# Mutating a nanobody against a bS18 acetyltransferase

The target was [ribosomal protein bS18]-alanine N-acetyltransferase from Alcaligenaceae.

Target sequence: MIASSIHLRAMTTADFPAVAAIESQVQTHPWTEQNFRDSYLGFHTMMVSEIAQKVVGFQVLMFGPDEAELLLIGVHPTYQQQGIGRQLLIAAEALAQQKQREAMLLEVRVSNTVAQHFYQRLGYEQVGRRKAYYPTLGGVREDALLFRKALAVPLEDH

Starting nanobody, numbered sequentially along the chain: EVQLVESGGGQVETGGSLRLSCQASGSTFAIQYMAWFRQRPGKEREFVATILMAVTFSTYGSSVKGRFTISRDNAKSTVYLQMNSLKPEDTAVYYCYARMVTSESWGQGTQVTVSS

Backbone model:
Amino acid sequence: MIASSIHLRAMTTADFPAVAAIESQVQTHPWTEQNFRDSYLGFHTMMVSEIAQKVVGFQVLMFGPDEAELLLIGVHPTYQQQGIGRQLLIAAEALAQQKQREAMLLEVRVSNTVAQHFYQRLGYEQVGRRKAYYPTLGGVREDALLFRKALAVPLEDH
Amino acid sequence: EVQLVESGGGQVETGGSLRLSCQASGSTFAIQYMAWFRQRPGKEREFVATILMAVTFSTYGSSVKGRFTISRDNAKSTVYLQMNSLKPEDTAVYYCYARMVTSESWGQGTQVTVSS
């Protein structure tokens, strides 16, 4: 299979409309353009994926002092199941390793078994559960599963 | 299981250039990204550059950005580090690194020495 030429790059403010449009198609409670702008001004690491210069996916990554957290990841429905989400996650992990973070953390809805299996196949393990973490369309809140993957960090001189 | 072999190290004067190569062998289809790290005399090992194997994405450490370029040739399972405008502080052992889903491999390192 010849893969389309997928490019990953830093998100800019010009990307917010496209990213918000994708987010609204893939989330029940999507981030707004203002949420992306707030994250950008808060110096989160934000990336987009492009095919033929069209934005088709994105992610938002936050760095704590010891660990990184994937806050958001999305891929346009037309381009799903082509490995774009996997490559965005791999890039997030590489960036976290570059910044010497010990692990990547993320949360996923307990009902989202597809995403749970996706993260488990990429080496994530469930380490917790947060009750009533996510809103739902019916007003009843849903638990989140907390996943963690240890990252390789360069050892001090040895 | 992935094995890495670096080459291209050596001695060069300040302002010069060198090109490092890292050839991977074994289960190379499993490699998600490759990277270069270096250890300068008396310092901790530090990040130099990363390249993803399946998409266009590379990043650089701040001390080398603009002077070094990482690239790949997937048909040869090889990653390169083009080092231009070299400075004495670039003197280090340079290590190739490969990451798989839950495992990693390191090369044995190649010495780069930049003289004044």

All structures and binding outcomes here were predicted, with no affinity measurements behind them.

## Round 1: Y33G and E104L

The nanobody mutations Y33G and E104L gave a far poorer predicted binder. In CDR1, Y33 had rested against target A94 and hydrogen-bonded to target Q97, both helical residues, while E104 in CDR3 only grazed target A152. The variant could not be placed reliably. Losing the tyrosine seemed the likelier cause, although the pair left this unresolved. The parent sequence was kept.

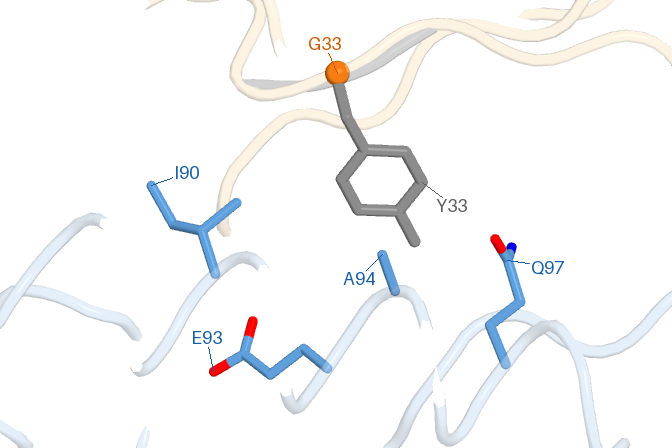
Y33G overlaid on the parent's pose, with the old side chain gray, the new one orange, and target I90, E93, A94 and Q97 blue. Throughout, dashed lines are the polar contacts of just the one model drawn; the text follows the consensus of the predictions, so the two can differ.

## Round 2: T56I and T102N

Together, T56I and T102N were predicted to be advantageous, and both entered the parent sequence. Like the threonine before it, I56 in CDR2 formed backbone-to-backbone hydrogen bonds with target strand residues I6 and L8 and lay against target H7. Isoleucine is also beta-branched, which may have suited this strand pairing. Position 102 in CDR3 still only brushed target G123, while framework R45 gained a contact with target L155. The contacts did not reveal which mutation helped.

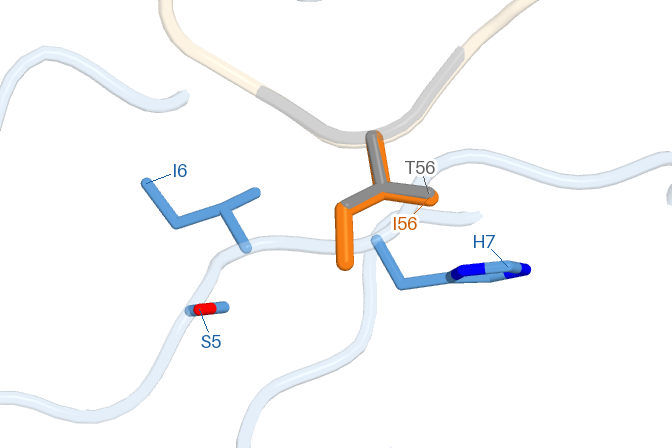
T56I beside target S5, I6 and H7.

## Round 3: Y33I and F57Q

Combining Y33I with F57Q was predicted to be severely damaging, so neither was kept. F57 in CDR2 had occupied a hydrophobic patch formed by target L8, M47, A91 and L95, where strand and helix residues meet. No dependable binding mode remained. Polar glutamine probably suited that patch poorly, and isoleucine could not reproduce Y33's hydrogen bond to target Q97.

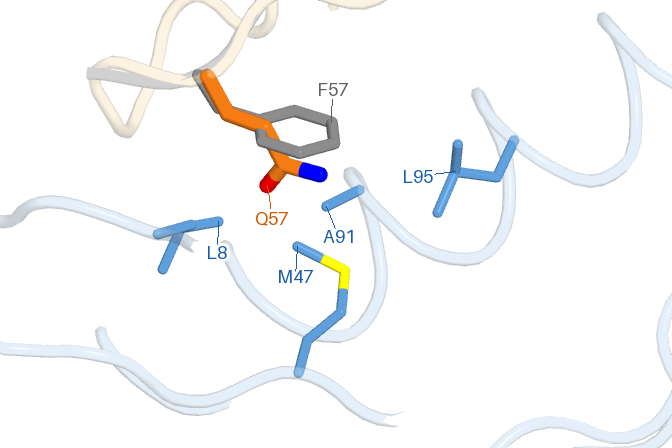
F57Q overlaid on the parent's pose, with target L8, M47, A91 and L95.

## Round 4: Y33K

Y33K alone produced a much poorer predicted binder and was discarded. The parent's tyrosine had contacted target A94 and Q97, whereas the variant had no convincing bound arrangement. Lysine can donate hydrogen bonds, but its flexible, charged side chain was presumably a poor substitute for a ring lying against the helix.

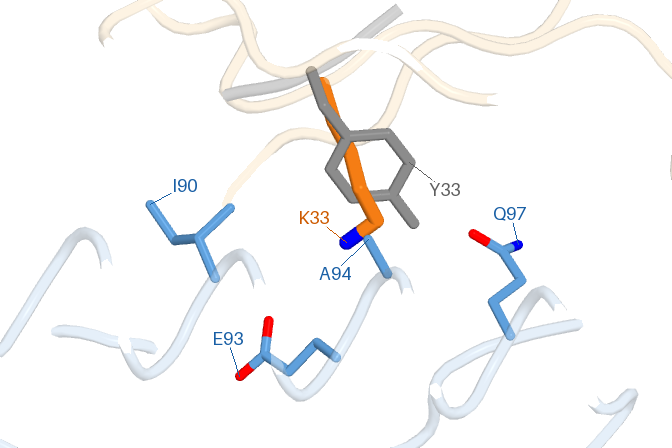
Y33K near target I90, E93, A94 and Q97.

## Round 5: L52F and F57P

With L52F and F57P, the nanobody became a far poorer predicted binder, and the parent sequence stood. L52 in CDR2 had nestled against target I90 and A91, next to the patch covered by F57. The variant's placement was uncertain. Phenylalanine may have crowded the helix, while proline removed an aromatic ring and may have distorted the adjacent strand pairing.

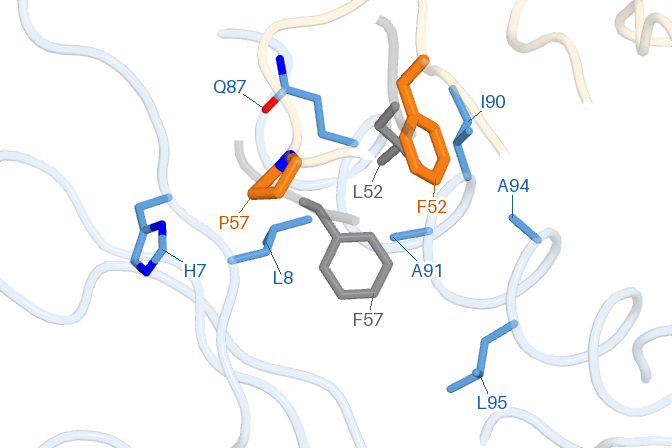
L52F and F57P among target L8, I90, A91 and L95.

## Round 6: T50N and L52D

The pair T50N and L52D was predicted to be highly damaging and was dropped. T50 in CDR2 had made only glancing contact with target A94, whereas L52 had covered target I90 and A91. No reliable complex emerged. Burying aspartate against nonpolar side chains would cost it its surrounding water, a plausible explanation, though T50N may also have contributed.

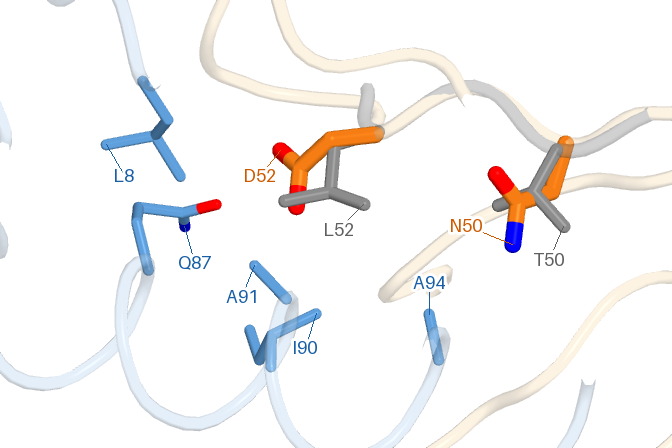
L52D and T50N overlaid on the parent's pose, near target I90, A91 and A94.

## Round 7: L52N and F57Y

L52N with F57Y made a much poorer predicted binder, which was set aside. The original residues had shared target A91 within a continuous nonpolar surface, and the variant found no well-defined position there. Both mutations added polarity, an amide and a hydroxyl respectively, and either group might have lacked a hydrogen-bond partner.

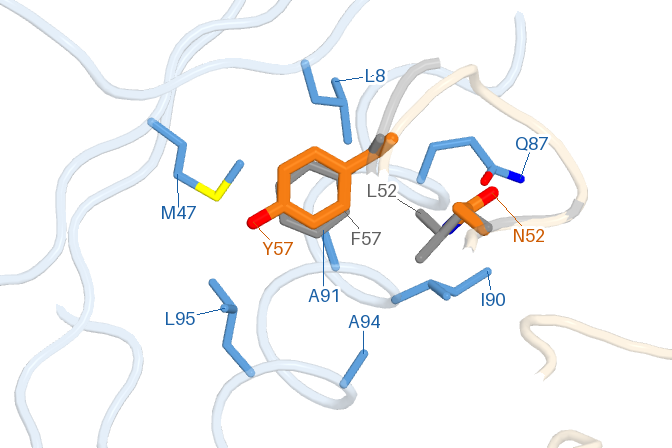
F57Y and L52N overlaid on the parent's pose, with target L8, M47, I90, A91 and L95.

## Round 8: T50N and L52E

Introducing T50N alongside L52E was predicted to be severely damaging, leaving the parent sequence unchanged. With L52's contacts to target I90 and A91 no longer supplied by leucine, the modelled complex was unreliable. Glutamate probably posed the same charge problem as aspartate, although T50N accompanied both and could not be excluded as a cause.

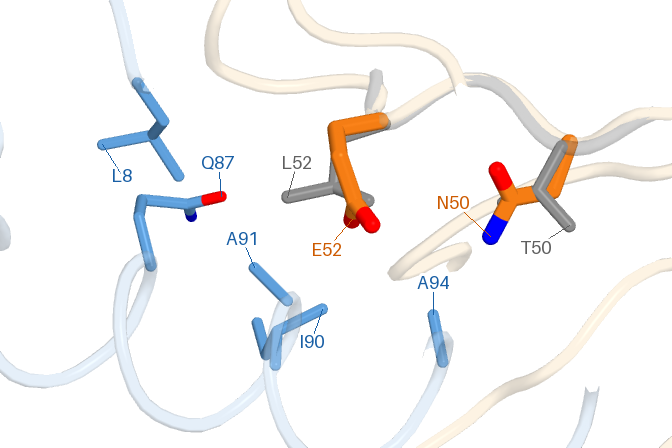
L52E and T50N overlaid on the parent's pose, near target I90, A91 and A94.

## Round 9: A54L and N102K

A54L and N102K yielded a better predicted binder, which became the parent sequence. Position 54 in CDR2 only skimmed target Q87 before and after. K102 settled against target loop residue G123, which asparagine had hardly reached, while a backbone hydrogen bond from nanobody Y60 to target Q98 disappeared. Lysine's length may have helped, but its effect was not separated from that of A54L.

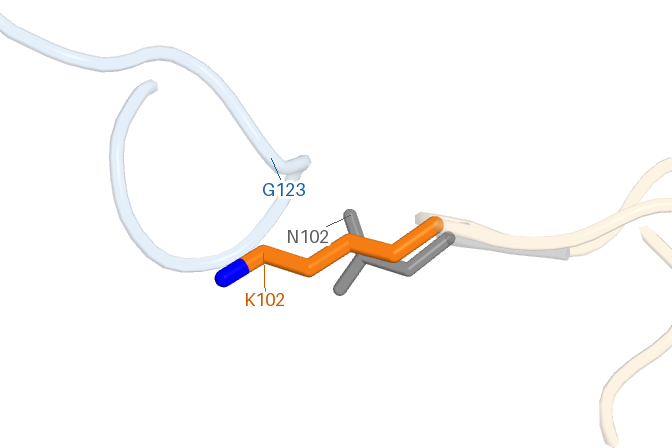
N102K beside target G123.

## Round 10: Q32E

On its own, Q32E was predicted to be advantageous and was carried forward. This CDR1 position kept its contact with target I90 and gained a salt bridge to target R86. Glutamate has nearly the shape of glutamine, so it could add charge without sacrificing fit. The attraction apparently outweighed any repulsion from nearby target E93.

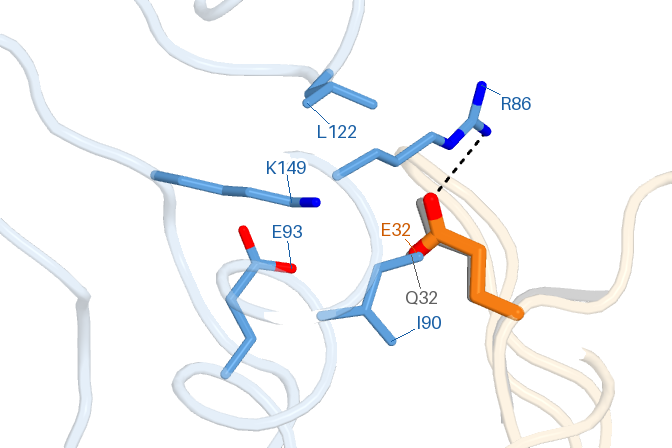
Q32E with target R86, I90 and E93.

## Round 11: L52H and Y97W

The variant carrying L52H and Y97W was a far poorer predicted binder and went no further. Nanobody Y97 in CDR3 had both leaned on and hydrogen-bonded to target Q97. No trustworthy arrangement was found afterward. Tryptophan added bulk and removed the hydroxyl, while histidine may have been too polar for target I90 and A91.

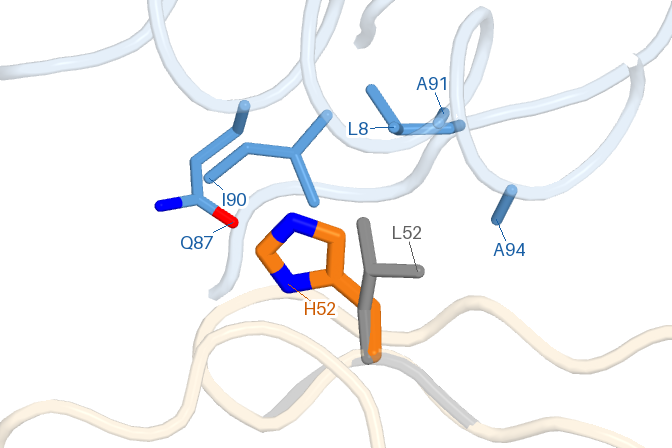
L52H overlaid on the parent's pose, near target Q87, I90 and A91.

## Round 12: V55L

V55L was predicted to be damaging, so valine stayed. Leucine at this CDR2 position touched the same target residues, I6, L8 and Q87, and nanobody L54 even gained closer contact with target Q87. The contacts therefore did not explain the decline. Possibly the smaller, beta-branched valine better supported the neighboring strand pairing.

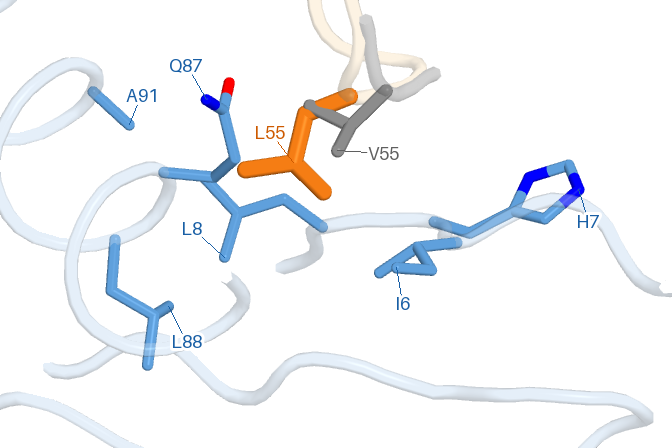
V55L among target I6, L8, Q87 and A91.

## Round 13: L52Y

The single mutation L52Y gave a much poorer predicted binder and was rejected. Leucine had fitted against target I90 and A91, but the tyrosine variant lacked a credible bound position. This isolated position 52 as sensitive and suggested that the space against the helix favored a moderately sized aliphatic side chain.

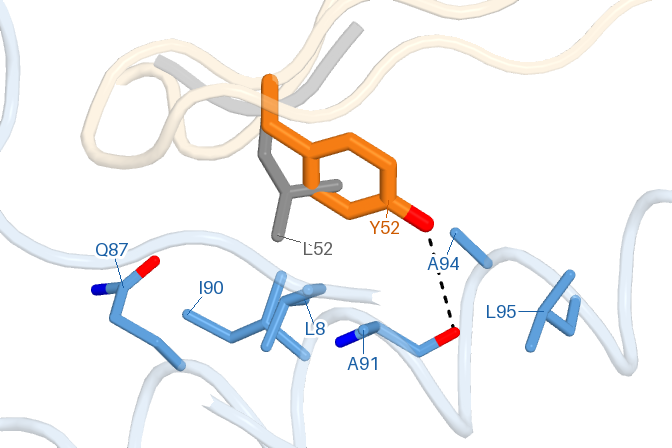
L52Y near target I90, A91, A94 and L95.

## Round 14: V55W and E104L

Pairing V55W with E104L was predicted to be highly damaging, and the parent sequence was retained. V55 had sat among target I6, L8 and Q87, while E104 made only marginal contact with target Q97. The variant's binding mode was unresolved. Tryptophan was plausibly too large, consistent with V55L, but E104L could have shared the blame.

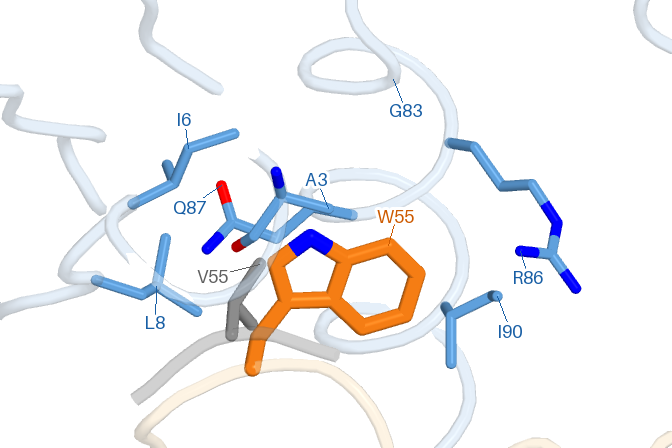
V55W with target I6, L8, R86 and Q87.

## Round 15: L54K and F57S

L54K and F57S resulted in a far poorer predicted binder, and neither was adopted. S57 still reached target L8 but lost phenylalanine's contacts with target M47, A91 and L95. K54, replacing a leucine that grazed target Q87, brought positive charge near target R86. Nanobody L52 also lost contact with target I90, and E32 no longer lay near target E93. Reduced hydrophobic contact and charge repulsion probably both mattered.

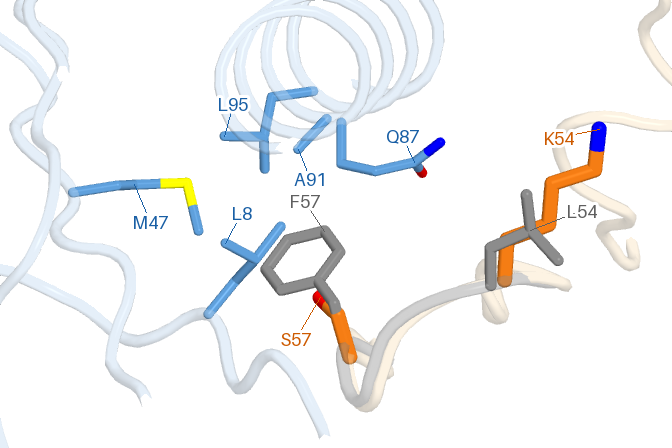
F57S and L54K with target L8, M47, Q87, A91 and L95.

## Round 16: K102R and E104S

K102R with E104S was predicted to be tolerated, with no clear gain, so the parent sequence remained. In that parent, K102 touched target G123 and also formed a salt bridge with target E125. Arginine kept the first contact but exchanged the bridge for a hydrogen bond to the backbone of target Q120. S104 lost glutamate's faint contact with target Q97, and nanobody W106 gained one with target L155. These changes may have roughly cancelled.

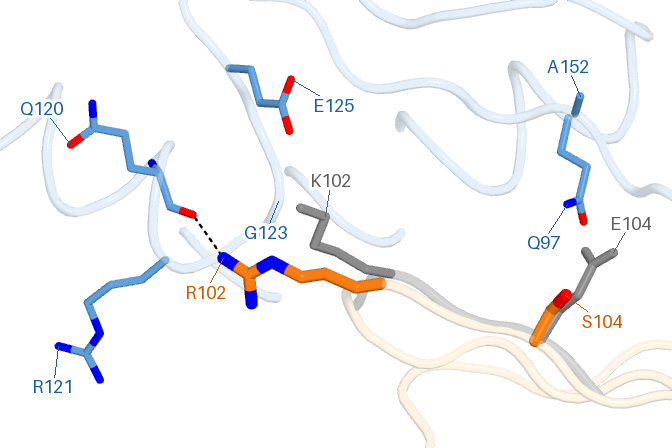
K102R and E104S near target Q97, Q120, G123 and E125.

## Round 17: L52R and Y97V

L52R plus Y97V was predicted to be severely damaging and was not kept. The variant could not be positioned with confidence. Arginine presumably brought unwelcome bulk and charge to target I90 and A91, while valine lacked the reach and hydroxyl with which nanobody Y97 had engaged target Q97.

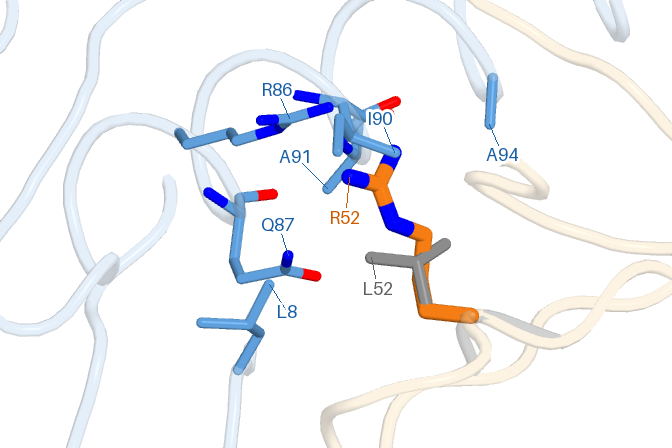
L52R overlaid on the parent's pose, near target R86, I90 and A91.

## The resulting design

The best design came from round 10. It carried Q32E, A54L, T56I and T102K relative to the start and was a far better predicted binder, with a confidently modelled interface.

Final sequence: EVQLVESGGGQVETGGSLRLSCQASGSTFAIEYMAWFRQRPGKEREFVATILMLVIFSTYGSSVKGRFTISRDNAKSTVYLQMNSLKPEDTAVYYCYARMVKSESWGQGTQVTVSS

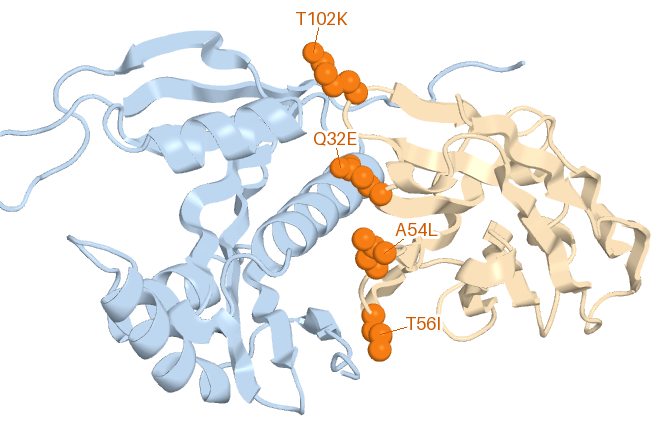
The final complex, with the target pale blue, the nanobody pale orange and side chains that differ from the start as orange spheres.

The predictions favored a hydrophobic CDR2 bridging the target's helix and strand: leucine at 52 against target I90 and A91, compact valine at 55, and phenylalanine at 57 over target L8, M47, A91 and L95. Position 56 paired its backbone with target I6 and L8, and accommodated isoleucine.

Around this core, they favored tyrosines at nanobody positions 33 and 97, both hydrogen-bonded to target Q97, and glutamate at 32 facing target R86, the only gain traced to a single mutation. A long, basic side chain at 102 appeared to suit the region around target G123 and E125.

The predictions argued against charged, polar or aromatic residues at nanobody position 52, larger side chains at 55, and losing the tyrosine at 33. Replacing F57 or Y97, or placing positive charge near target R86, also looked best avoided, although that evidence came only from paired mutations.